Shaping a helical minibinder against a Clostridial MmcQ/YjbR family protein

The site on this MmcQ/YjbR family DNA-binding protein from Clostridia mixes phenylalanines, leucines and a methionine with acidic and neutral polar side chains. A binder has to cover the nonpolar surface without stranding the polar groups that border it. Nothing was measured in the laboratory: all structures were computed, and each effect was judged from the predicted interface.

Target sequence: MNRQNVIEYIKGEFGVSEEHLWMSYPDYIVFRNGRNKKWFAVVMDVEKQKLGLNGTDRVDVINLKCDPMFIGSLRLNNGYLPAYHMSKDKWISVLLDGTVPENEIKDLIHFSYELIDKKR

Starting binder, 65 residues: NRREAKILTVLRILRLMLNGAIKQIAKKASSPGSSFSPKTIKKELEKAVKEAEKAAKKILKKLLR

This is the structural model for those sequences.
């Protein structure tokens, strides 16, 4: 699942629009829950070096909210990394270069949305 | 059913946790100089299952309330 596929999936699945919140990073995209405005997905292009990977080329990632009890174990899987830019105890970075199966990315997107989608 | 969907999401995440733990155990068992025994593998698997169970209980309470 690549960057474009994940953006289209989130828009169609949750009925939300991408937001660009950083002038210095025009390609960074945030998705919010439409009811409570909380962030559940952030799409970025990041230098591999900043993700702790070898090389200086850039790779697309999605940051998803995750429970701290899961994050350590999930990062043992290929393509799961410590969150870039955001709290590493509440977020996880997932590579959008084809390393992670599409169904796993979709499951984590739903998990992130459910974690922030609270009824009143 | 929204409740069923939340349960399935948590179970699928638990599957990923266990996959990660299994891969790590396999790497340890195949590393040069590591102690490799069925008893050590069993102990590491039991630890991983216990952690997954603990996480599942916490998260399901959070999502199903």
């Amino acid at each position: 699942m690549n960057r474009q596929n994940v953006i289209e999936y989130i828009k169609g699945e949750f009925g939300v629009s991408e937001e660009h919140l950083w002038m210095s990073y025009p390609d960074y995209i945030v998705f919010r829950n439409g009811r409570n405005k909380k962030w559940f997905a952030v799409v970025m292009d990041v230098e591999k070096q900043k993700l702790g990977l070898n090389g200086t080329d850039r790779v697309d990632v999605i940051n998803l909210k995750c429970d701290p009890m899961f994050i350590g174990s999930l990062r043992l899987n290929n393509g799961y990394l410590p969150a870039y830019h955001m709290s590493k105890d509440k977020w996880i970075s997932v590579l959008l270069d084809g390393t992670v199966p599409e169904n796993e990315i979709k499951d984590l997107i739903h998990f992130s949305y459910e974690l922030i989608d609270k009824k009143r | 059913n929204r409740r069923e969907a939340k349960i399935l999401t948590v179970l699928r995440i638990l599957r990923l946790m266990l996959n990660g733990a299994i891969k790590q155990i396999a790497k340890k068992a195949s590393s040069p100089g590591s102690s490799f025994s069925p008893k050590t593998i069993k102990k590491e698997l039991e630890k991983a299952v216990k952690e997954a169970e603990k996480a599942a209980k916490k998260i399901l309470k959070k999502l199903l309330r």

In the starting model, the binder's first helix laid Ile13, Leu16 and Met17 across a surface formed by target Phe70, Leu74 and their neighbours, while its Arg2, Lys6 and Arg12 paired with target carboxylates. The second helix covered target Met69, Phe70 and Phe111 and reached Asp67 with two lysines. A script chose the substitutions, and each mutant was made from the running best and compared with it.

1. Ala55Glu was predicted to be a loss for complex formation. The alanine, in the second helix, had rested on target Met69 and Phe70, and with glutamate no reliable complex could be modelled. A carboxylate was probably unwelcome against these nonpolar residues, especially with target Asp67 nearby. The starting design stayed.

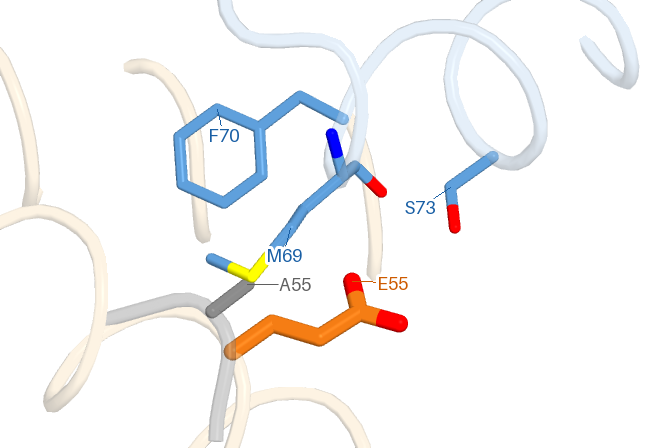
Ala55Glu beside target Met69, Phe70 and Ser73, with the old side chain gray, the new one orange and target residues blue, as in all the close-ups. In every panel, a dashed line is a polar contact in that particular model; a bond that most other predictions lack is treated as absent in the text.

2. Lys62Arg appeared inconsequential for predicted binding. This second-helix lysine had formed a salt bridge with target Asp67, whereas arginine only grazed Leu115 and Lys118. Binder Thr9 picked up packing on target His110. Either the bridge was worth little or its loss was offset, and the substitution was not kept.

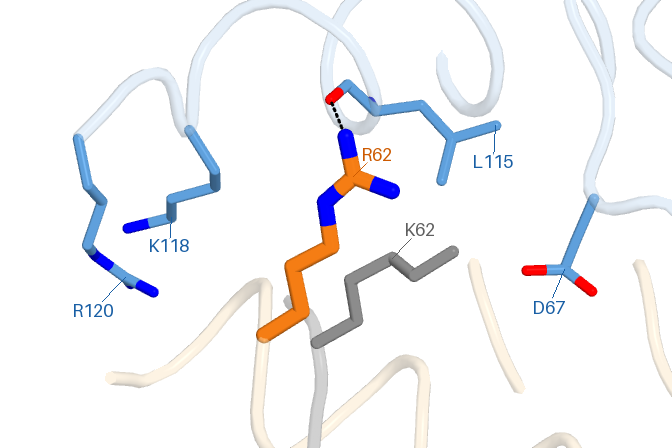
Lys62Arg with target Asp67, Leu115, Lys118 and Arg120.

3. Ala21Asp came out as strongly affinity-enhancing in the prediction. The alanine, in the first helix, had hardly reached target Leu76, but aspartate hydrogen-bonded to target Ser73. A short acceptor that meets an exposed hydroxyl plausibly helped fix the helix in place, although one bond may not explain so large a gain. This became the running best.

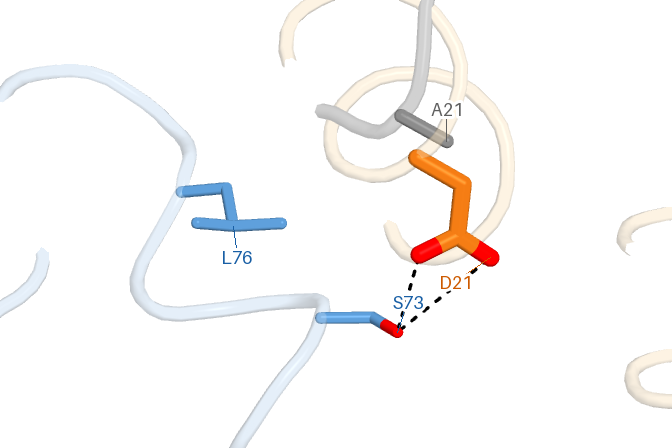
Ala21Asp with target Ser73 and Leu76.

4. Arg12Thr + Lys58Arg was likely a setback for modelled binding. In the first helix, Thr12 traded the arginine's salt bridge with target Asp107 for a hydrogen bond and some packing on Glu104. In the second, Arg58 kept contact with target Met69 and added a bridge to Asp67. Elsewhere, binder Arg15 paired with target Glu104, while Arg2 lost Asp117. Weaker pairing with Asp107 may have mattered, but the two effects could not be separated, and both substitutions were dropped.

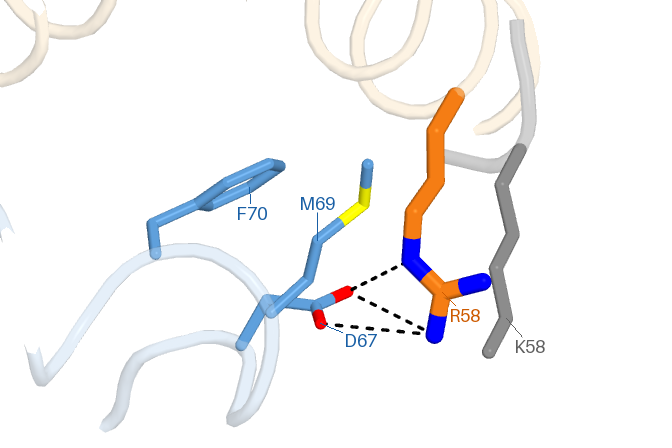
Lys58Arg with target Asp67, Met69 and Phe70.

5. Gly20Ser meant a predicted loss in complex formation. The first-helix glycine had lain just within reach of target Ser73, Leu76 and Asn77. Serine hydrogen-bonded to Asn77, but binder Ile13 came off target Asp107 and Leu108, and other contacts along the helix rearranged. Even this small side chain may have disturbed the helix's seating, so glycine stayed.

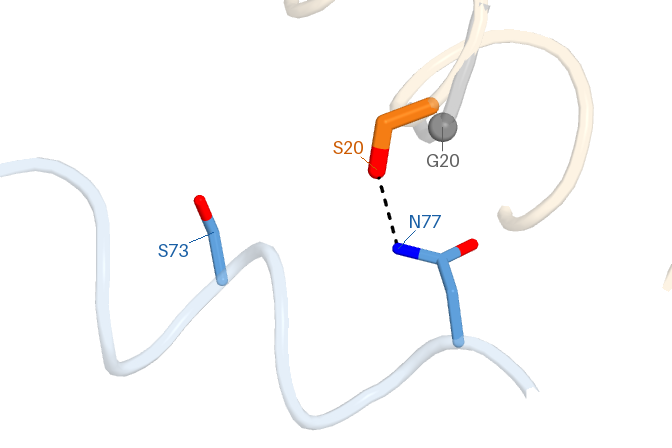
Gly20Ser with target Ser73 and Asn77, the old binder superimposed on the new pose.

6. Arg2Tyr + Ile13Ser appeared severely detrimental to predicted binding, and no convincing pose emerged. Both positions lay in the first helix, where Arg2 had bridged target Glu114 and Asp117, and Ile13 had sat among Phe70, Asp107, Leu108 and Phe111. Serine would leave that largely nonpolar hollow unfilled, and tyrosine could not replace the charge. Either could have contributed, and the pair was discarded.

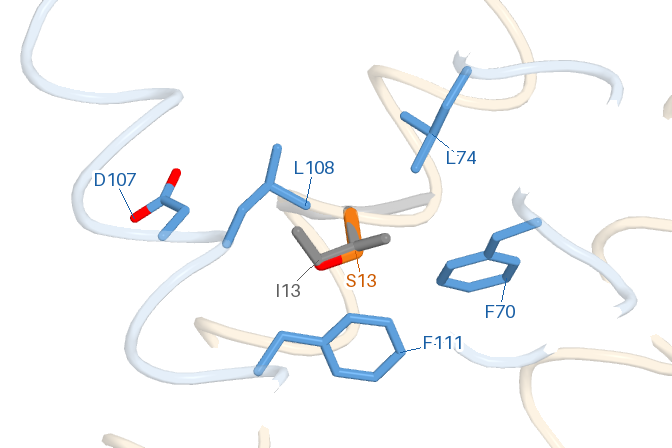
Ile13Ser with target Phe70, Leu74, Asp107, Leu108 and Phe111.

7. Lys62Leu was computed to be affinity-lowering. In the running best, the lysine now only skimmed target Asp67. Leucine packed against target Phe111, Glu114 and Leu115, but binder Arg2, Lys6 and Thr9 lost contacts with Asp117, Glu114 and Phe111, respectively. The new packing seemed to come at the first helix's expense, and a positive charge may simply have suited this acidic edge better. Lysine was retained.

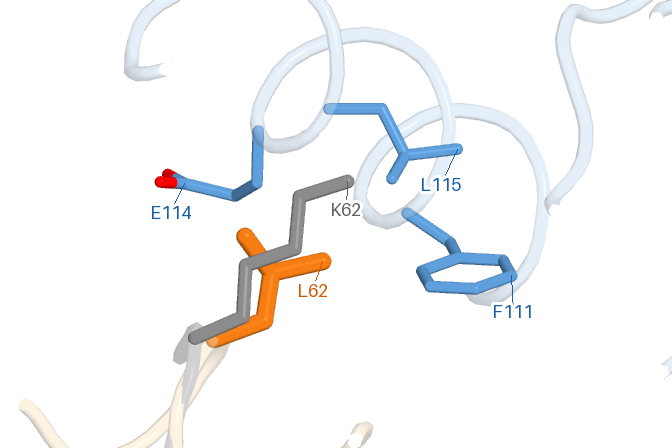
Lys62Leu with target Phe111, Glu114 and Leu115, the old binder overlaid on the new pose.

8. Leu16Tyr + Ala55Leu was likely a major setback, with no dependable complex predicted. Leu16 had lain against target Leu74 and Glu104, its backbone hydrogen-bonded to Asn77, while Ala55 had met Met69 and Phe70. Enlarging a contact residue on each helix may have crowded the interface, though neither could be blamed individually. Neither was kept.

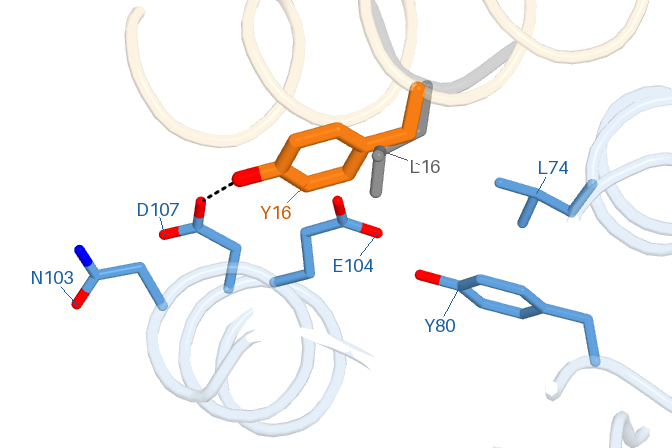
Leu16Tyr with target Leu74, Tyr80, Asn103, Glu104 and Asp107.

9. Asp21Glu gave a loss in modelled complex formation. Glutamate preserved the hydrogen bond to target Ser73 and even packed against it, so the contacts did not explain the decline. The longer, more flexible side chain may have held the same partner less precisely. Aspartate stayed.

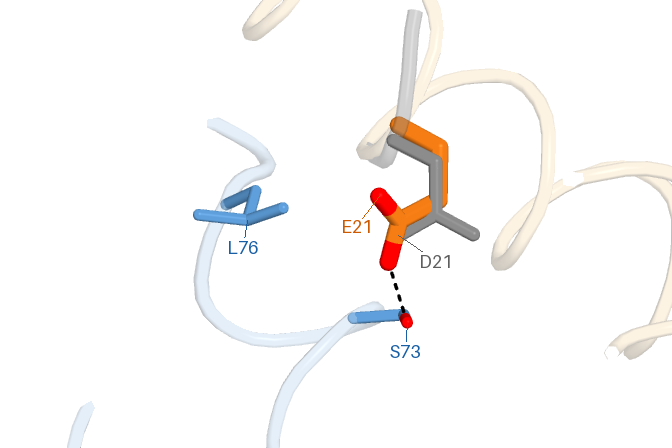
Asp21Glu with target Ser73 and Leu76.

10. Asn19Ser + Lys58Phe appeared detrimental to binding in the model. Ser19, in the first helix, hydrogen-bonded to target Asn77 as asparagine had, and Phe58 lay on Met69 as lysine had. Binder Arg2 lost its bridge to target Asp117, and a positive charge near Asp67 was gone, but the local contacts offered no clear cause. The running best was unchanged.

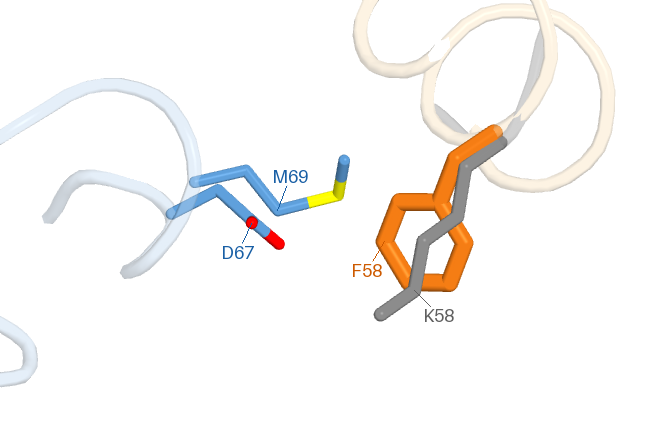
Lys58Phe with target Asp67 and Met69.

11. Leu16Asp + Lys62Thr was predicted to be sharply affinity-lowering and yielded no trustworthy pose. Aspartate put a negative charge where leucine had covered target Leu74 and Glu104, inviting both a desolvation cost and repulsion. Threonine removed a lysine that had only brushed target Asp67. Position 16 was the more natural suspect, though it was not tested alone, and the mutant was set aside.

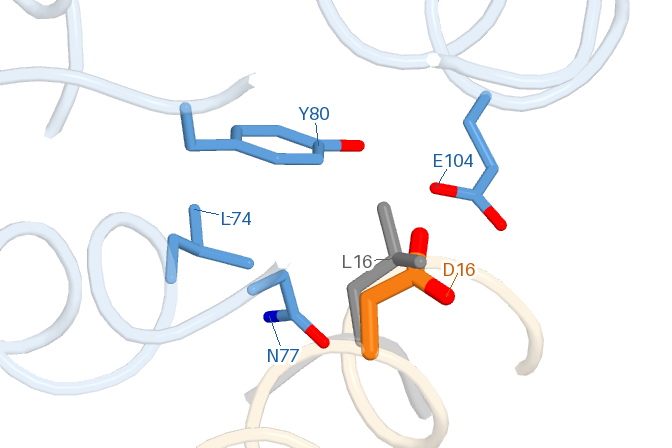
Leu16Asp with target Leu74, Asn77, Tyr80 and Glu104.

12. Thr9Ile + Arg65Gln was likely an improvement in modelled binding. Ile9, in the first helix, packed against target His110 and Phe111 as threonine had, but offered these rings a wholly nonpolar surface. At the binder's C-terminus, arginine had made no stable contact, and glutamine just reached target Lys118. Binder Ile13 also gained target Leu74 while leaving Asp107. Better burial at position 9 was plausible but unproven, and both substitutions entered the running best.

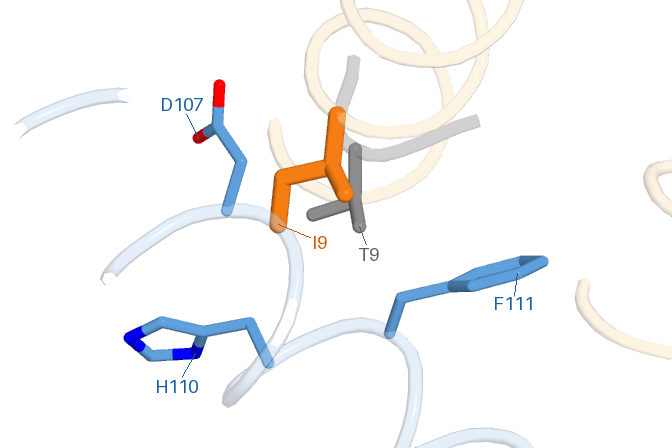
Thr9Ile with target Asp107, His110 and Phe111.

13. Asn19Arg brought a predicted gain in complex formation. Arginine kept the hydrogen bond to target Asn77 and added a salt bridge with Glu104, its length and charge letting it serve both. That apparently outweighed the loss of bridges from binder Lys6 and Lys58 to target Glu114 and Asp67, and of Leu16's packing on target Leu74. It was carried forward.

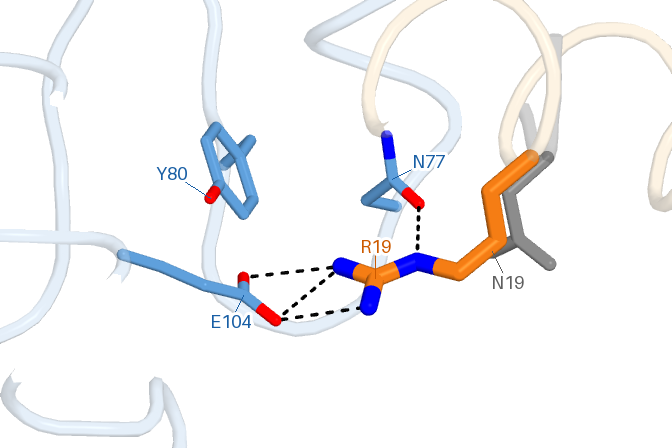
Asn19Arg with target Asn77, Tyr80 and Glu104.

14. Ala55Trp appeared detrimental to computed binding. Tryptophan extended the alanine's contacts with target Met69 and Phe70 to Phe111 and Asp67, hydrogen-bonding to the latter. However, binder Lys58 lost target Met69, Ile59 lost Phe70 and Ile13 lost Leu74. The rigid indole seemed to win its contacts by displacing others, and it was not adopted.

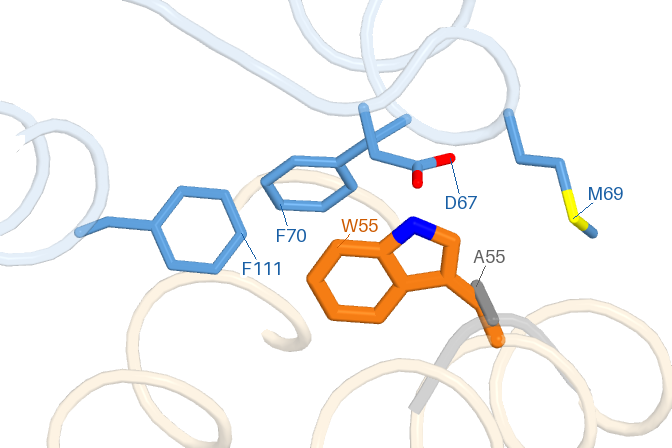
Ala55Trp with target Asp67, Met69, Phe70 and Phe111.

15. Ala55Lys + Ile59Val was modelled as affinity-enhancing. Lys55 still lay on target Met69 and Phe70, and Val59, a turn further along the second helix, kept the isoleucine's contacts with Asp67, Phe70 and Phe111. Binder Met17 gained packing on target Leu74. Lysine could offer a flexible aliphatic stem without glutamate's negative charge, and the smaller valine may have made room for it. Neither could be credited alone, and the pair became the running best.

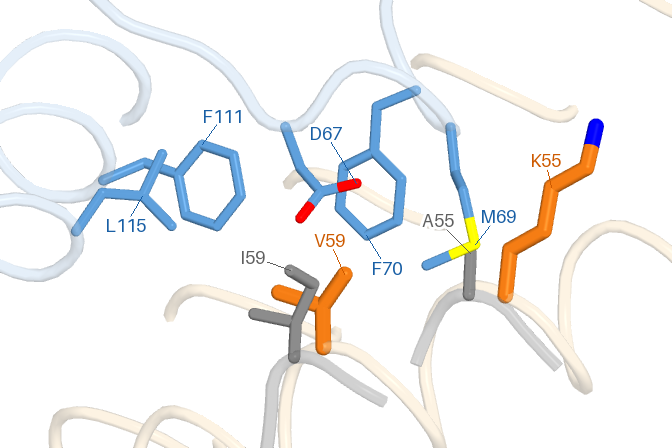
Ala55Lys + Ile59Val with target Asp67, Met69, Phe70, Phe111 and Leu115.

16. Ala5Met was likely a wash for predicted binding. The alanine, early in the first helix, had no persistent partner, and methionine merely grazed target His110 and Glu114. The position seemed too peripheral for the extra surface to count, and alanine stayed.

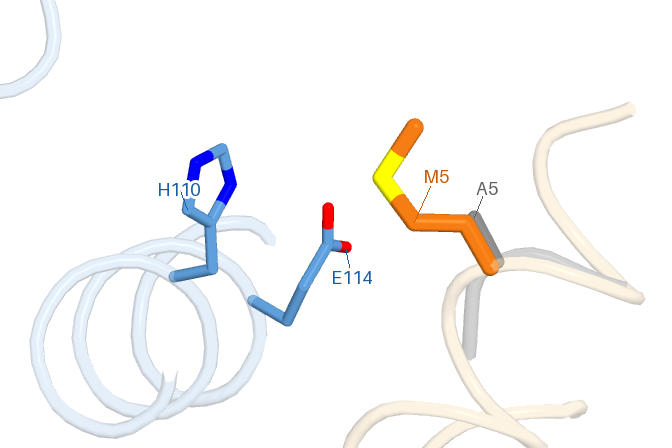
Ala5Met with target His110 and Glu114.

17. Val10Asp + Ala56Val caused a large predicted loss in complex formation. Position 10, in the first helix, made only marginal contact with target Phe111 before and after, while position 56, in the second, lost its slight contact with Phe70. Binder Val59 came off target Asp67 and Phe70, and Ile9 off Asp107. Since the substituted residues hardly met the target, the damage was probably indirect, perhaps through packing between the binder's helices. Both were rejected.

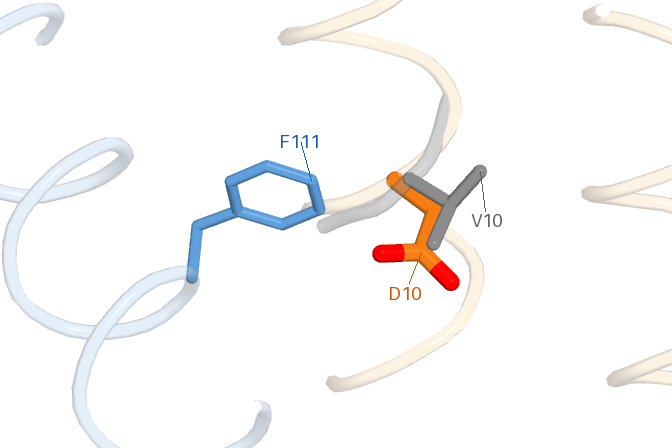
Val10Asp with target Phe111.

18. Leu63Asn appeared highly detrimental to modelled binding. The leucine, near the end of the second helix, had packed against target Glu114 and Leu115. Asparagine gave up both and only brushed Lys118, and binder Ile9 lost target Asp107. This end of the helix seemed to need a nonpolar anchor, so leucine stayed.

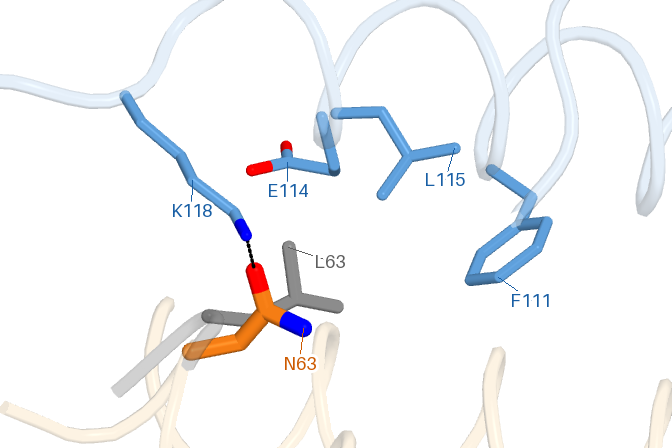
Leu63Asn with target Phe111, Glu114, Leu115 and Lys118.

The best design overall was mutant 15, carrying Thr9Ile + Asn19Arg + Ala21Asp + Ala55Lys + Ile59Val + Arg65Gln. Its interface was modelled with confidence, and its predicted binding was far better than that of the start.

Final binder: NRREAKILIVLRILRLMLRGDIKQIAKKASSPGSSFSPKTIKKELEKAVKEAEKKAKKVLKKLLQ

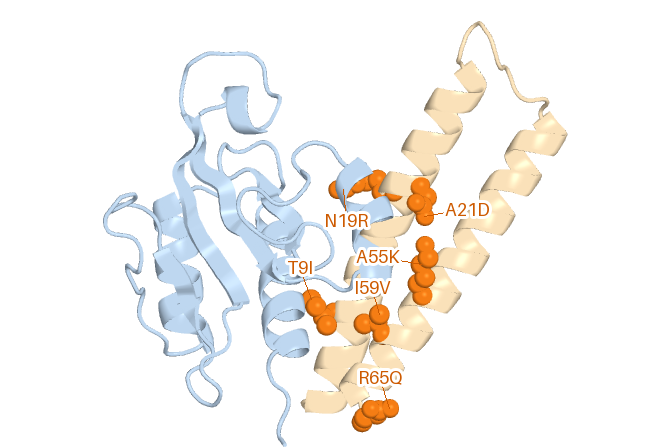
The final complex, with the target pale blue, the binder pale orange and the side chains that differ from the start as orange spheres.

For this target, the predictions favored a nonpolar centre, with binder Ile9, Ile13, Leu16, Met17 and Val59 covering the surface around target Phe70, Leu74 and Phe111, and Leu63 anchored on Leu115. At the rim, they favored a short aspartate at binder position 21 for target Ser73, an arginine at 19 for Asn77 and Glu104, and glycine rather than serine at 20. The best design also kept positive charges at 2, 12 and 62, facing the target's carboxylates. Position 55 accepted lysine alongside Val59, but did poorly with glutamate or tryptophan. The models argued against a short polar residue at 63 and, less certainly because those substitutions came in pairs, against polar residues at 10, 13 and 16. Extra contacts were no guarantee of a predicted gain, particularly when the packing of neighbouring residues suffered.